Client: How does a nanobody grip a site that mixes exposed backbone, greasy side chains and charges of both signs? My target is an (S)-ureidoglycine aminohydrolase cupin domain-containing protein from Burkholderiales.

Target: MSIQKLESSSVAPTHTLPDWGAVGLPLGEPVCQLRGQKMVLPLNNQPEVGLWECSPGRFRRQVVSAETMHVLSGDAVFTPDGGAPVALCQGDVYFFPANTTGEWEIRSTMRKVYVLFKQD

Starting nanobody: QVQLQESGGGLVQAGGSLRLSCAASGSDVSLYWVTWYRQAPGKQREWVATMVVGDITYYASSVEGRFTLSRDNAKNTVYLQMNSLKPEDTAVYYCNLWIDYDSYWGQGTQVTVSS

Predicted starting complex, target first:
């Protein structure tokens, strides 16, 4: 195996990130727009590692695979269904269990590095 | 591989009805959130409706009260029942689902509403 790198992950301008389109269940305006870049890894991209960026807005989300998130920038709150709001702060790492559902409020463009632990 | 295929589009008079189908293969659609979008010529793709796990549904204000989502798990299919159709509903309709950060789309089905 060789060492793999996501280039410029913390400094890449938004406009250089591949467009992932609008969020799946927006909650009004503005509609969050997603951009990101996946690392190409051996072994069927398991775990999946990537960069995710989301413009301001509110949306509901299903976190299918368990996910570790390292917040690089931005200001957001995630409220799990039936739970208390969680502020996501720059520099911190969060673990979301598989099948977490809830609502995102992206207050300023948020960028994270993530690791997904997919189940086959 | 996850694949989605829309069907049920066509030409209909204003005030009429159509039912669109989104048939999925390669994944159990009941485990994920399924969204319908539409795109008229020269316009950006517009969110129409989303069905989440547990059969809870959400609709854009422009279609609420006229469109209804449903699911047939035995056929692995999500339906969009479109009633009281207006010329403004003319578009190509796409179904979509997200599994994590992978987005899957069908090829689309044309809906044309004549006055």
């Amino acid at each position: 195996m060789s060492i793999q790198k996501l280039e410029s992950s913390s400094v890449a301008p938004t406009h250089t990130l591949p467009d992932w389109g609008a969020v799946g269940l927006p909650l009004g305006e503005p509609v969050c727009q997603l951009r990101g870049q996946k690392m190409v890894l051996p072994l069927n991209n398991q775990p999946e590692v990537g960069l995710w960026e989301c413009s301001p807005g509110r949306f509901r989300r299903q976190v299918v695979s368990a996910e570790t998130m390292h917040v690089l920038s931005g200001d957001a709150v995630f409220t799990p269904d039936g739970g208390a709001p969680v502020a996501l702060c720059q520099g911190d790492v969060y673990f979301f269990p598989a099948n977490t559902t809830g609502e995102w409020e992206i207050r300023s463009t948020m960028r994270k590095v993530y690791v997904l632990f997919k189940q086959d | 591989q996850v694949q989605l295929q829309e069907s049920g589009g066509g030409l209909v008079q204003a005030g009429g009805s159509l039912r669109l189908s989104c048939a999925a293969s390669g994944s159990d659609v009941s485990l994920y959130w399924v969204t319908w979008y539409r795109q008229a010529p020269g316009k950006q793709r517009e969110w129409v409706a989303t069905m989440v796990v547990g059969d809870i549904t959400y609709y854009a204000s422009s279609v609420e009260g006229r469109f209804t989502l449903s699911r047939d798990n035995a056929k692995n299919t999500v339906y969009l029942q479109m009633n009281s159709l207006k010329p403004e509903d003319t578009a190509v309709y796409y179904c979509n689902l997200w599994i994590d950060y992978d987005s899957y789309w069908g090829q689309g089905t044309q809906v044309t509403v004549s006055s």

Consultant: Burying polar groups costs them their water, so they need new partners, while nonpolar surfaces need a close fit. Every structure and every verdict on binding here comes from computation, not measurement. Numbering is sequential along each chain, not an antibody scheme.

Client: With that nanobody as the template, what does T50->N in CDR2 do?

Consultant: It is predicted to impair binding. Threonine hydrogen-bonds to the target's G24 backbone and rests against its L25. Asparagine, though also polar, keeps only the L25 contact, suggesting that geometry matters.

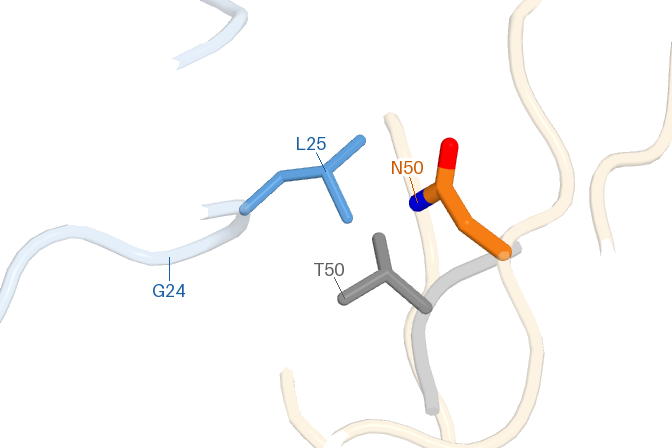
T50->N beside target G24 and L25, with the old side chain gray, the new one orange and target residues blue. Here and below, any dashes link polar atoms that lie close in one sampled model; some don't hold up in repeat predictions, and the text doesn't count them.

Client: And L31->I in CDR1 with D100->N in CDR3?

Consultant: Predicted binding is essentially unchanged, so the template stays. Residue 31 reaches target Q62 through its backbone either way. N100 preserves aspartate's hydrogen bonds to target R61 and S65, so the charge seems dispensable.

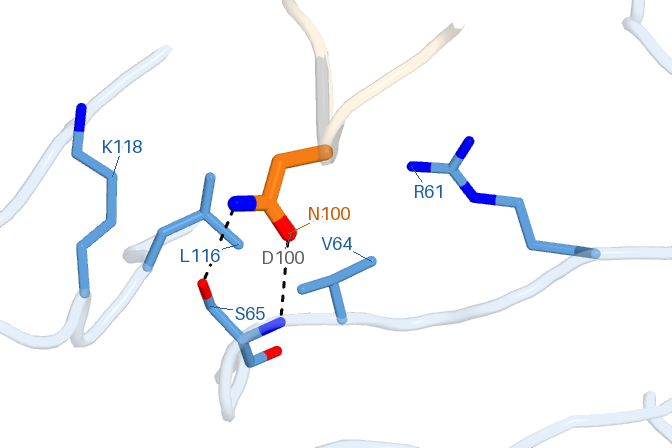
D100->N with target R61, V64, S65, L116 and K118.

Client: What about W98->D and D100->H, both in CDR3?

Consultant: This variant is a poorer predicted binder. D98 trades tryptophan's contact with target L34 for a salt bridge to R61, while H100 loses the hydrogen bond to the target's S65 backbone. Several CDR1 contacts also disappear. Either mutation could be responsible.

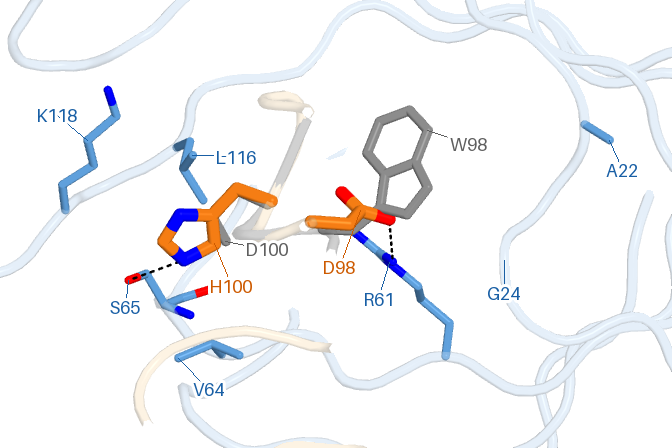
W98->D and D100->H with target A22, G24, R61, S65 and neighbors.

Client: Y58->I in CDR2?

Consultant: That is expected to hurt. Tyrosine lies against target L25 and R60, which the shorter isoleucine only grazes. Binder T35 and T50 lose their hydrogen bonds to the target's G24 backbone, although binder Y37 gains one.

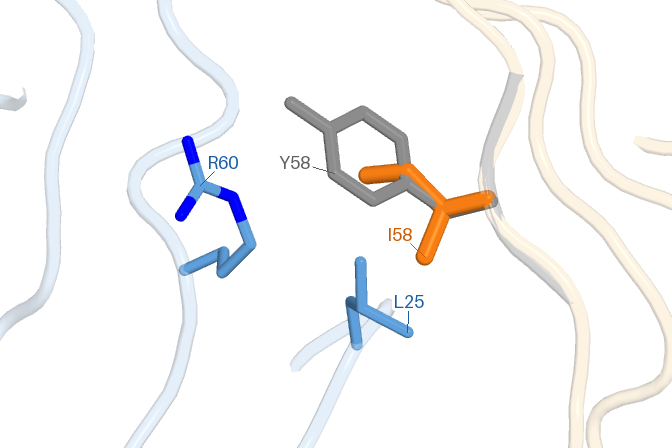
Y58->I with target L25 and R60, the old binder overlaid on the new pose.

Client: Suppose Y58->N comes with Y101->D in CDR3.

Consultant: The pair is predicted to destabilize the complex. Y101 nestles among target W20, W52, Y114 and L116 and hydrogen-bonds to E67 and K112. Aspartate keeps only L116 and brings negative charge near E67, a plausible penalty. N58 also lets go of target R60, so the blame may be shared.

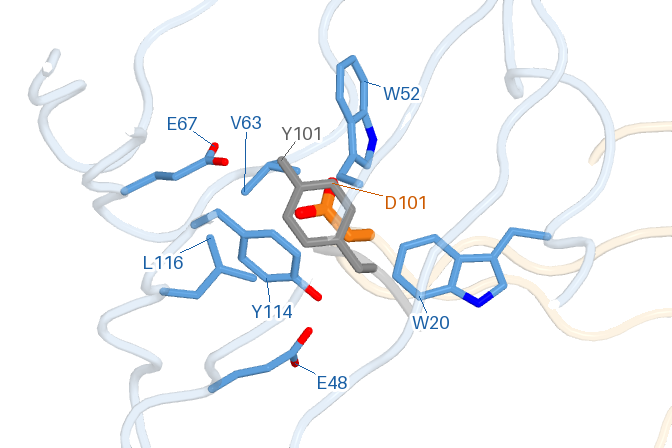
Y101->D with target W20, W52, E67, Y114, L116 and neighbors.

Client: How does W33->F in CDR1 fare?

Consultant: It is predicted to improve binding and joins the template. The smaller ring retains target L25, R60, R61 and Q62 but loses target T101. Binder D100 gains a hydrogen bond to the target's V64 backbone, so the benefit may be indirect.

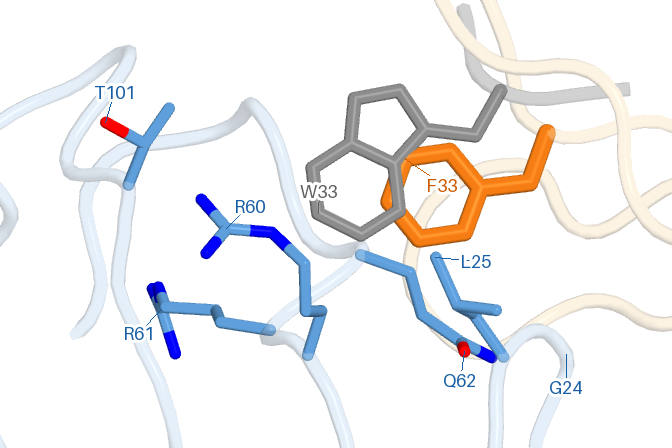
W33->F with target G24, L25, R60, R61, Q62 and T101.

Client: What about W98->R with S103->Q in CDR3?

Consultant: This variant is predicted to bind better, and both mutations carry forward. Arginine gives up tryptophan's contacts with target L34 and Q62 to lie against G24 and hydrogen-bond to the A22 backbone. Glutamine reaches the target's W20 backbone, where serine had no steady partner. Long polar side chains seem to suit this exposed backbone, though neither earns separate credit.

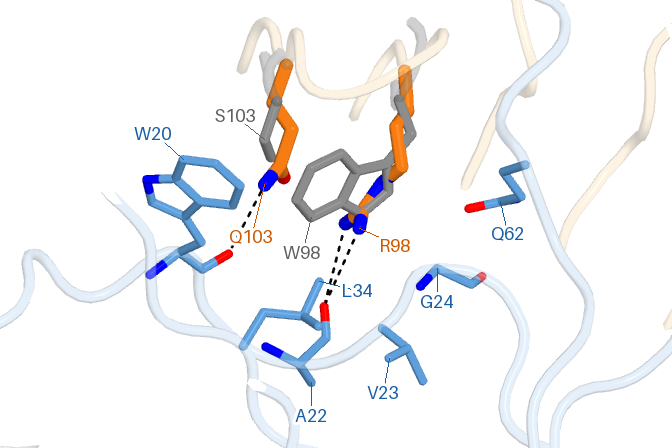
W98->R and S103->Q with target W20, A22, G24, L34 and neighbors.

Client: And Y101->L?

Consultant: The mutation is predicted to impair binding. Leucine still meets target W20, W52, Y114 and L116, but cannot replace tyrosine's hydrogen bonds to E67 and K112. This pocket apparently wants a polar tip as well as nonpolar bulk.

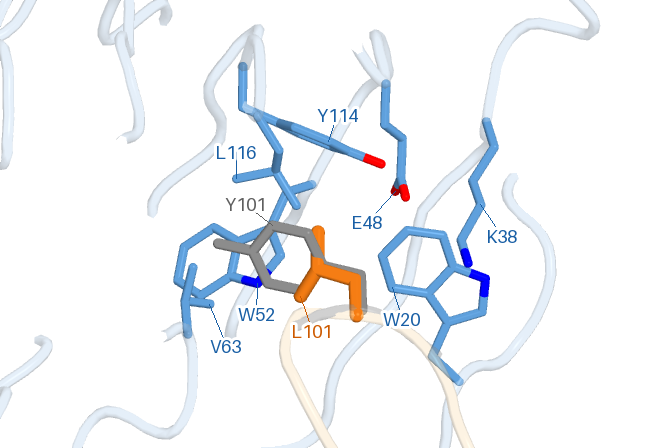
Y101->L with target W20, W52, Y114, L116 and neighbors.

Client: D28->T in CDR1, together with R98->E?

Consultant: That is a much poorer predicted binder. Residue 28 has no steady target contact in either form. E98 hydrogen-bonds to target Q62 but abandons A22 and G24, and binder Y37 and W47 lose their bonds to that backbone stretch. Glutamate cannot donate to a backbone carbonyl as arginine can, making it the likelier cause.

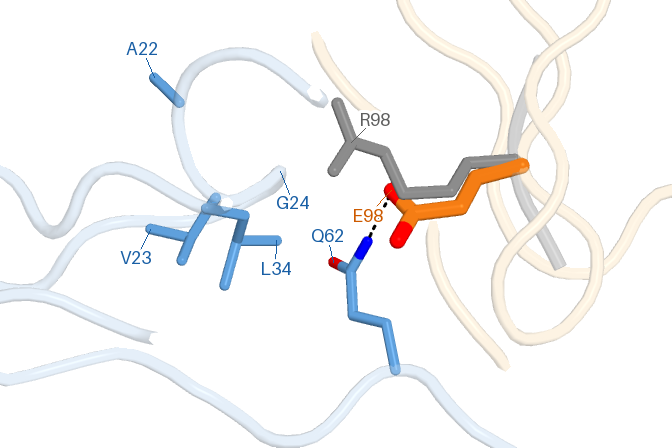
R98->E with target A22, V23, G24, L34 and Q62.

Client: What happens with T50->I plus D102->Y in CDR3?

Consultant: Together they are expected to hurt. Isoleucine keeps target L25 but has no hydroxyl for G24, and neighboring hydrogen bonds to the target backbone vanish too. Y102 replaces salt bridges to target K38 and K118 with packing and with hydrogen bonds to E48 and K118. Either loss could matter.

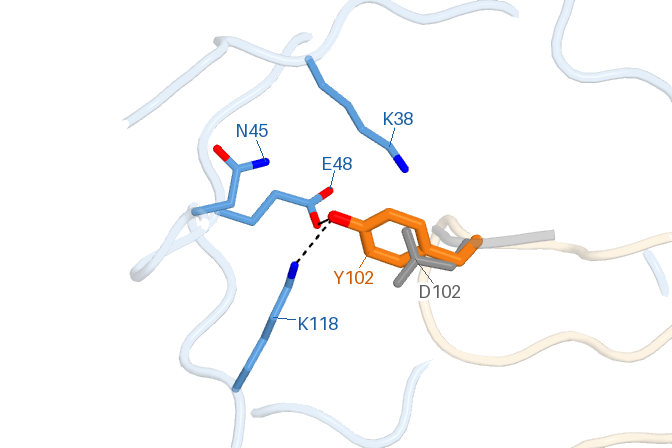
D102->Y with target K38, N45, E48 and K118.

Client: And D102->S alone?

Consultant: It is predicted to bind worse. Serine offers a hydrogen bond to target K38 in place of salt bridges to K38 and K118. Those lysines seem to reward negative charge despite the target's nearby E48.

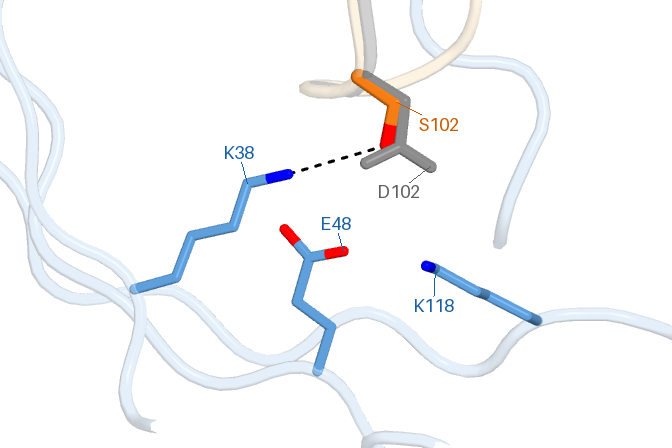
D102->S with target K38, E48 and K118.

Client: How about Y58->R with I99->T in CDR3?

Consultant: The combination is predicted to destabilize the complex. R58 retains target L25 but loses R60, and T99 moves from target V64 to Q62. The whole pose shifts, and binder T35 and Y37 lose their bonds to the target backbone, so the cause is hard to localize.

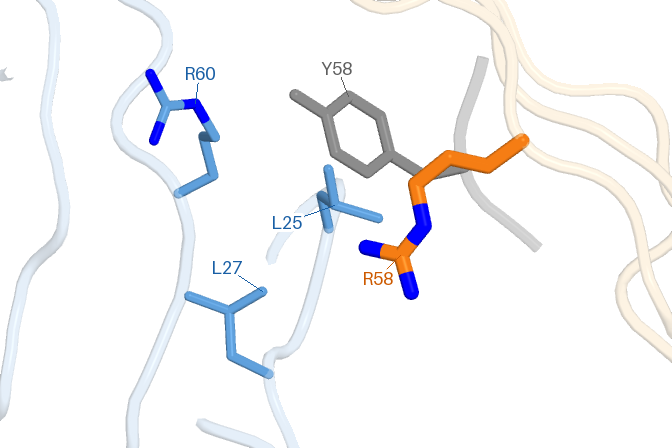
Y58->R with target L25, L27 and R60.

Client: D100->V and Y101->Q?

Consultant: This variant is predicted to bind far worse. Its placement is too uncertain to describe new contacts. Valine lacks the side-chain oxygens that D100 offers around target S65, and glutamine lacks Y101's pocket-filling ring, so CDR3 plausibly loses its anchorage.

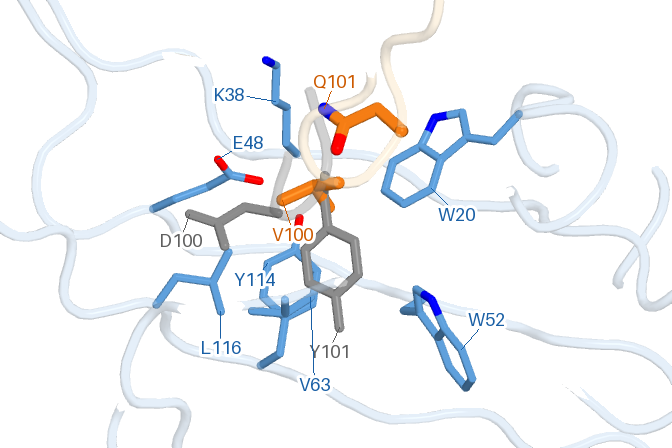
D100->V and Y101->Q with target W20, W52, Y114, L116 and neighbors.

Client: What of F33->N with D102->E?

Consultant: The result is a poorer predicted binder. Phenylalanine leans on target Q62 and V64, whereas asparagine just brushes Q62. Glutamate keeps the salt bridge to target K38 but misses K118. Charge alone may be insufficient at 102, though the missing ring could also explain the result.

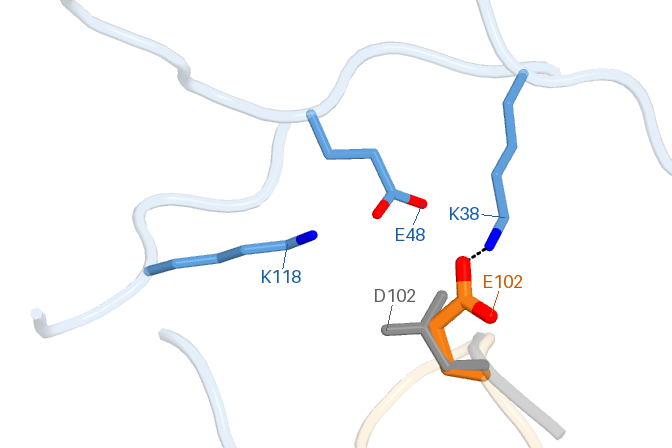
D102->E with target K38, E48 and K118.

Client: And F33->W with I99->V?

Consultant: They are predicted to stabilize the complex, and both enter the template. Tryptophan spreads across target G24, L25, R60, R61 and Q62, while the shorter valine mostly withdraws from V64. Binder Y37 gains a hydrogen bond to the target's A22 backbone. Since phenylalanine was favored earlier, the preferred ring may depend on CDR3, or valine may supply the gain.

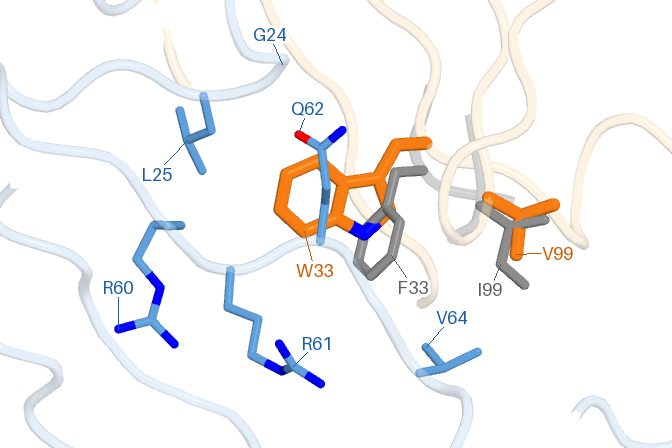
F33->W and I99->V with target G24, L25, R60, R61, Q62 and V64.

Client: What does T50->E do?

Consultant: It is predicted to impair binding severely. Glutamate leaves target G24 and L25 to hydrogen-bond with Q62. Binder Y37 loses its bonds to target A22 and V23, and binder W47 loses target P26. A longer, charged residue apparently disrupts this whole patch.

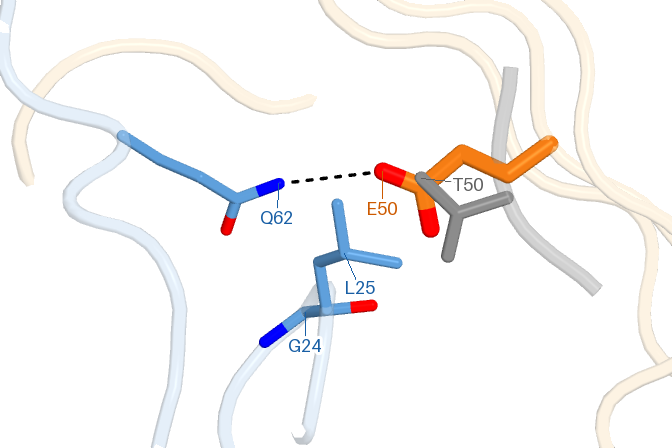
T50->E with target G24, L25 and Q62.

Client: W33->H?

Consultant: That is expected to hurt badly. Of tryptophan's broad footprint on the target, histidine keeps only Q62. Contacts gained elsewhere do not compensate, suggesting that a small polar ring covers too little here.

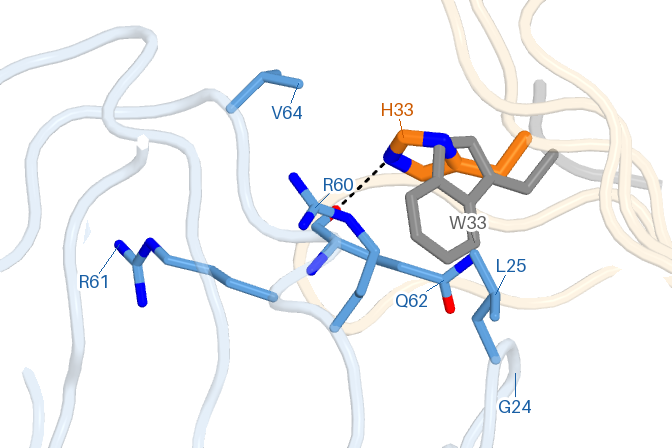
W33->H with target G24, L25, R60, R61, Q62 and V64.

Client: And Y58->S?

Consultant: This variant is a far poorer predicted binder. Serine still touches target L25, as tyrosine does in this template, so the contacts do not explain the drop. Lost ring surface is one possibility.

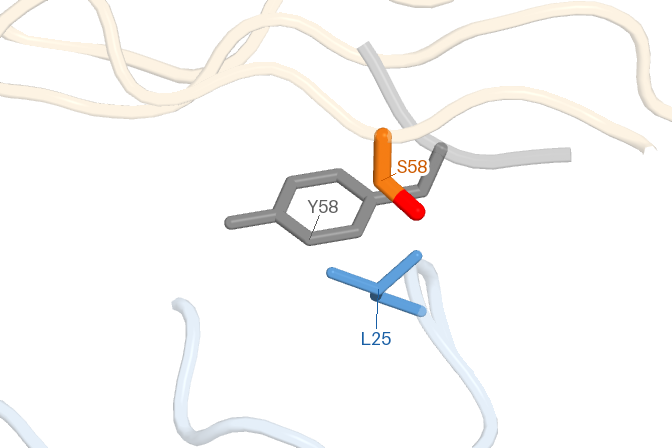
Y58->S with target L25.

Client: Which design comes out best overall?

Consultant: The template carrying W98->R, I99->V and S103->Q, with W33 restored. It is predicted to bind far better than the start, with a confidently modelled interface.

Its sequence: QVQLQESGGGLVQAGGSLRLSCAASGSDVSLYWVTWYRQAPGKQREWVATMVVGDITYYASSVEGRFTLSRDNAKNTVYLQMNSLKPEDTAVYYCNLRVDYDQYWGQGTQVTVSS

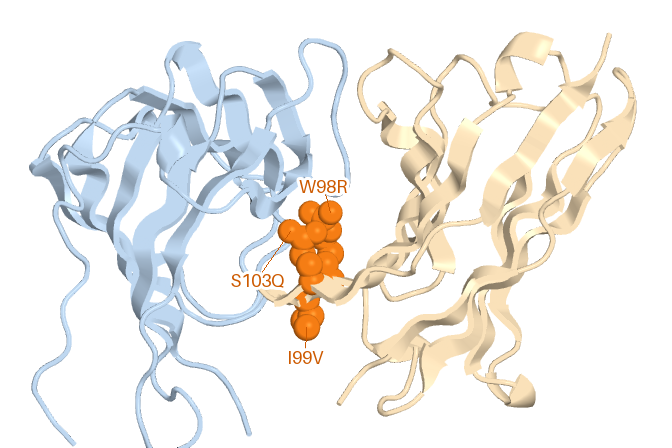
The final complex, with the target pale blue, the binder pale orange and side chains that differ from the start as orange spheres.

Client: So what does this target want from a binder?

Consultant: The predictions favor a CDR3 anchored by tyrosine at 101, its ring among target W20, W52, Y114 and L116 and its hydroxyl near E67 and K112. Beside it, they favor aspartate at 102 for the target's lysines, and a compact hydrogen-bonding residue at 100 for target S65, where asparagine also appears tolerated.

Along the target's exposed backbone from W20 to G24, they favor hydrogen-bond partners: binder T35, Y37 and T50, plus R98 and Q103 as a pair. Around target L25 and Q62, they favor a large aromatic ring at 33 and tyrosine at 58.

They disfavor acidic residues at 50, 98 and 101, small polar replacements for the aromatic rings, and removing the charge at 102. Above all, they suggest avoiding a new contact that comes at the cost of the hydrogen-bond network along the target's backbone.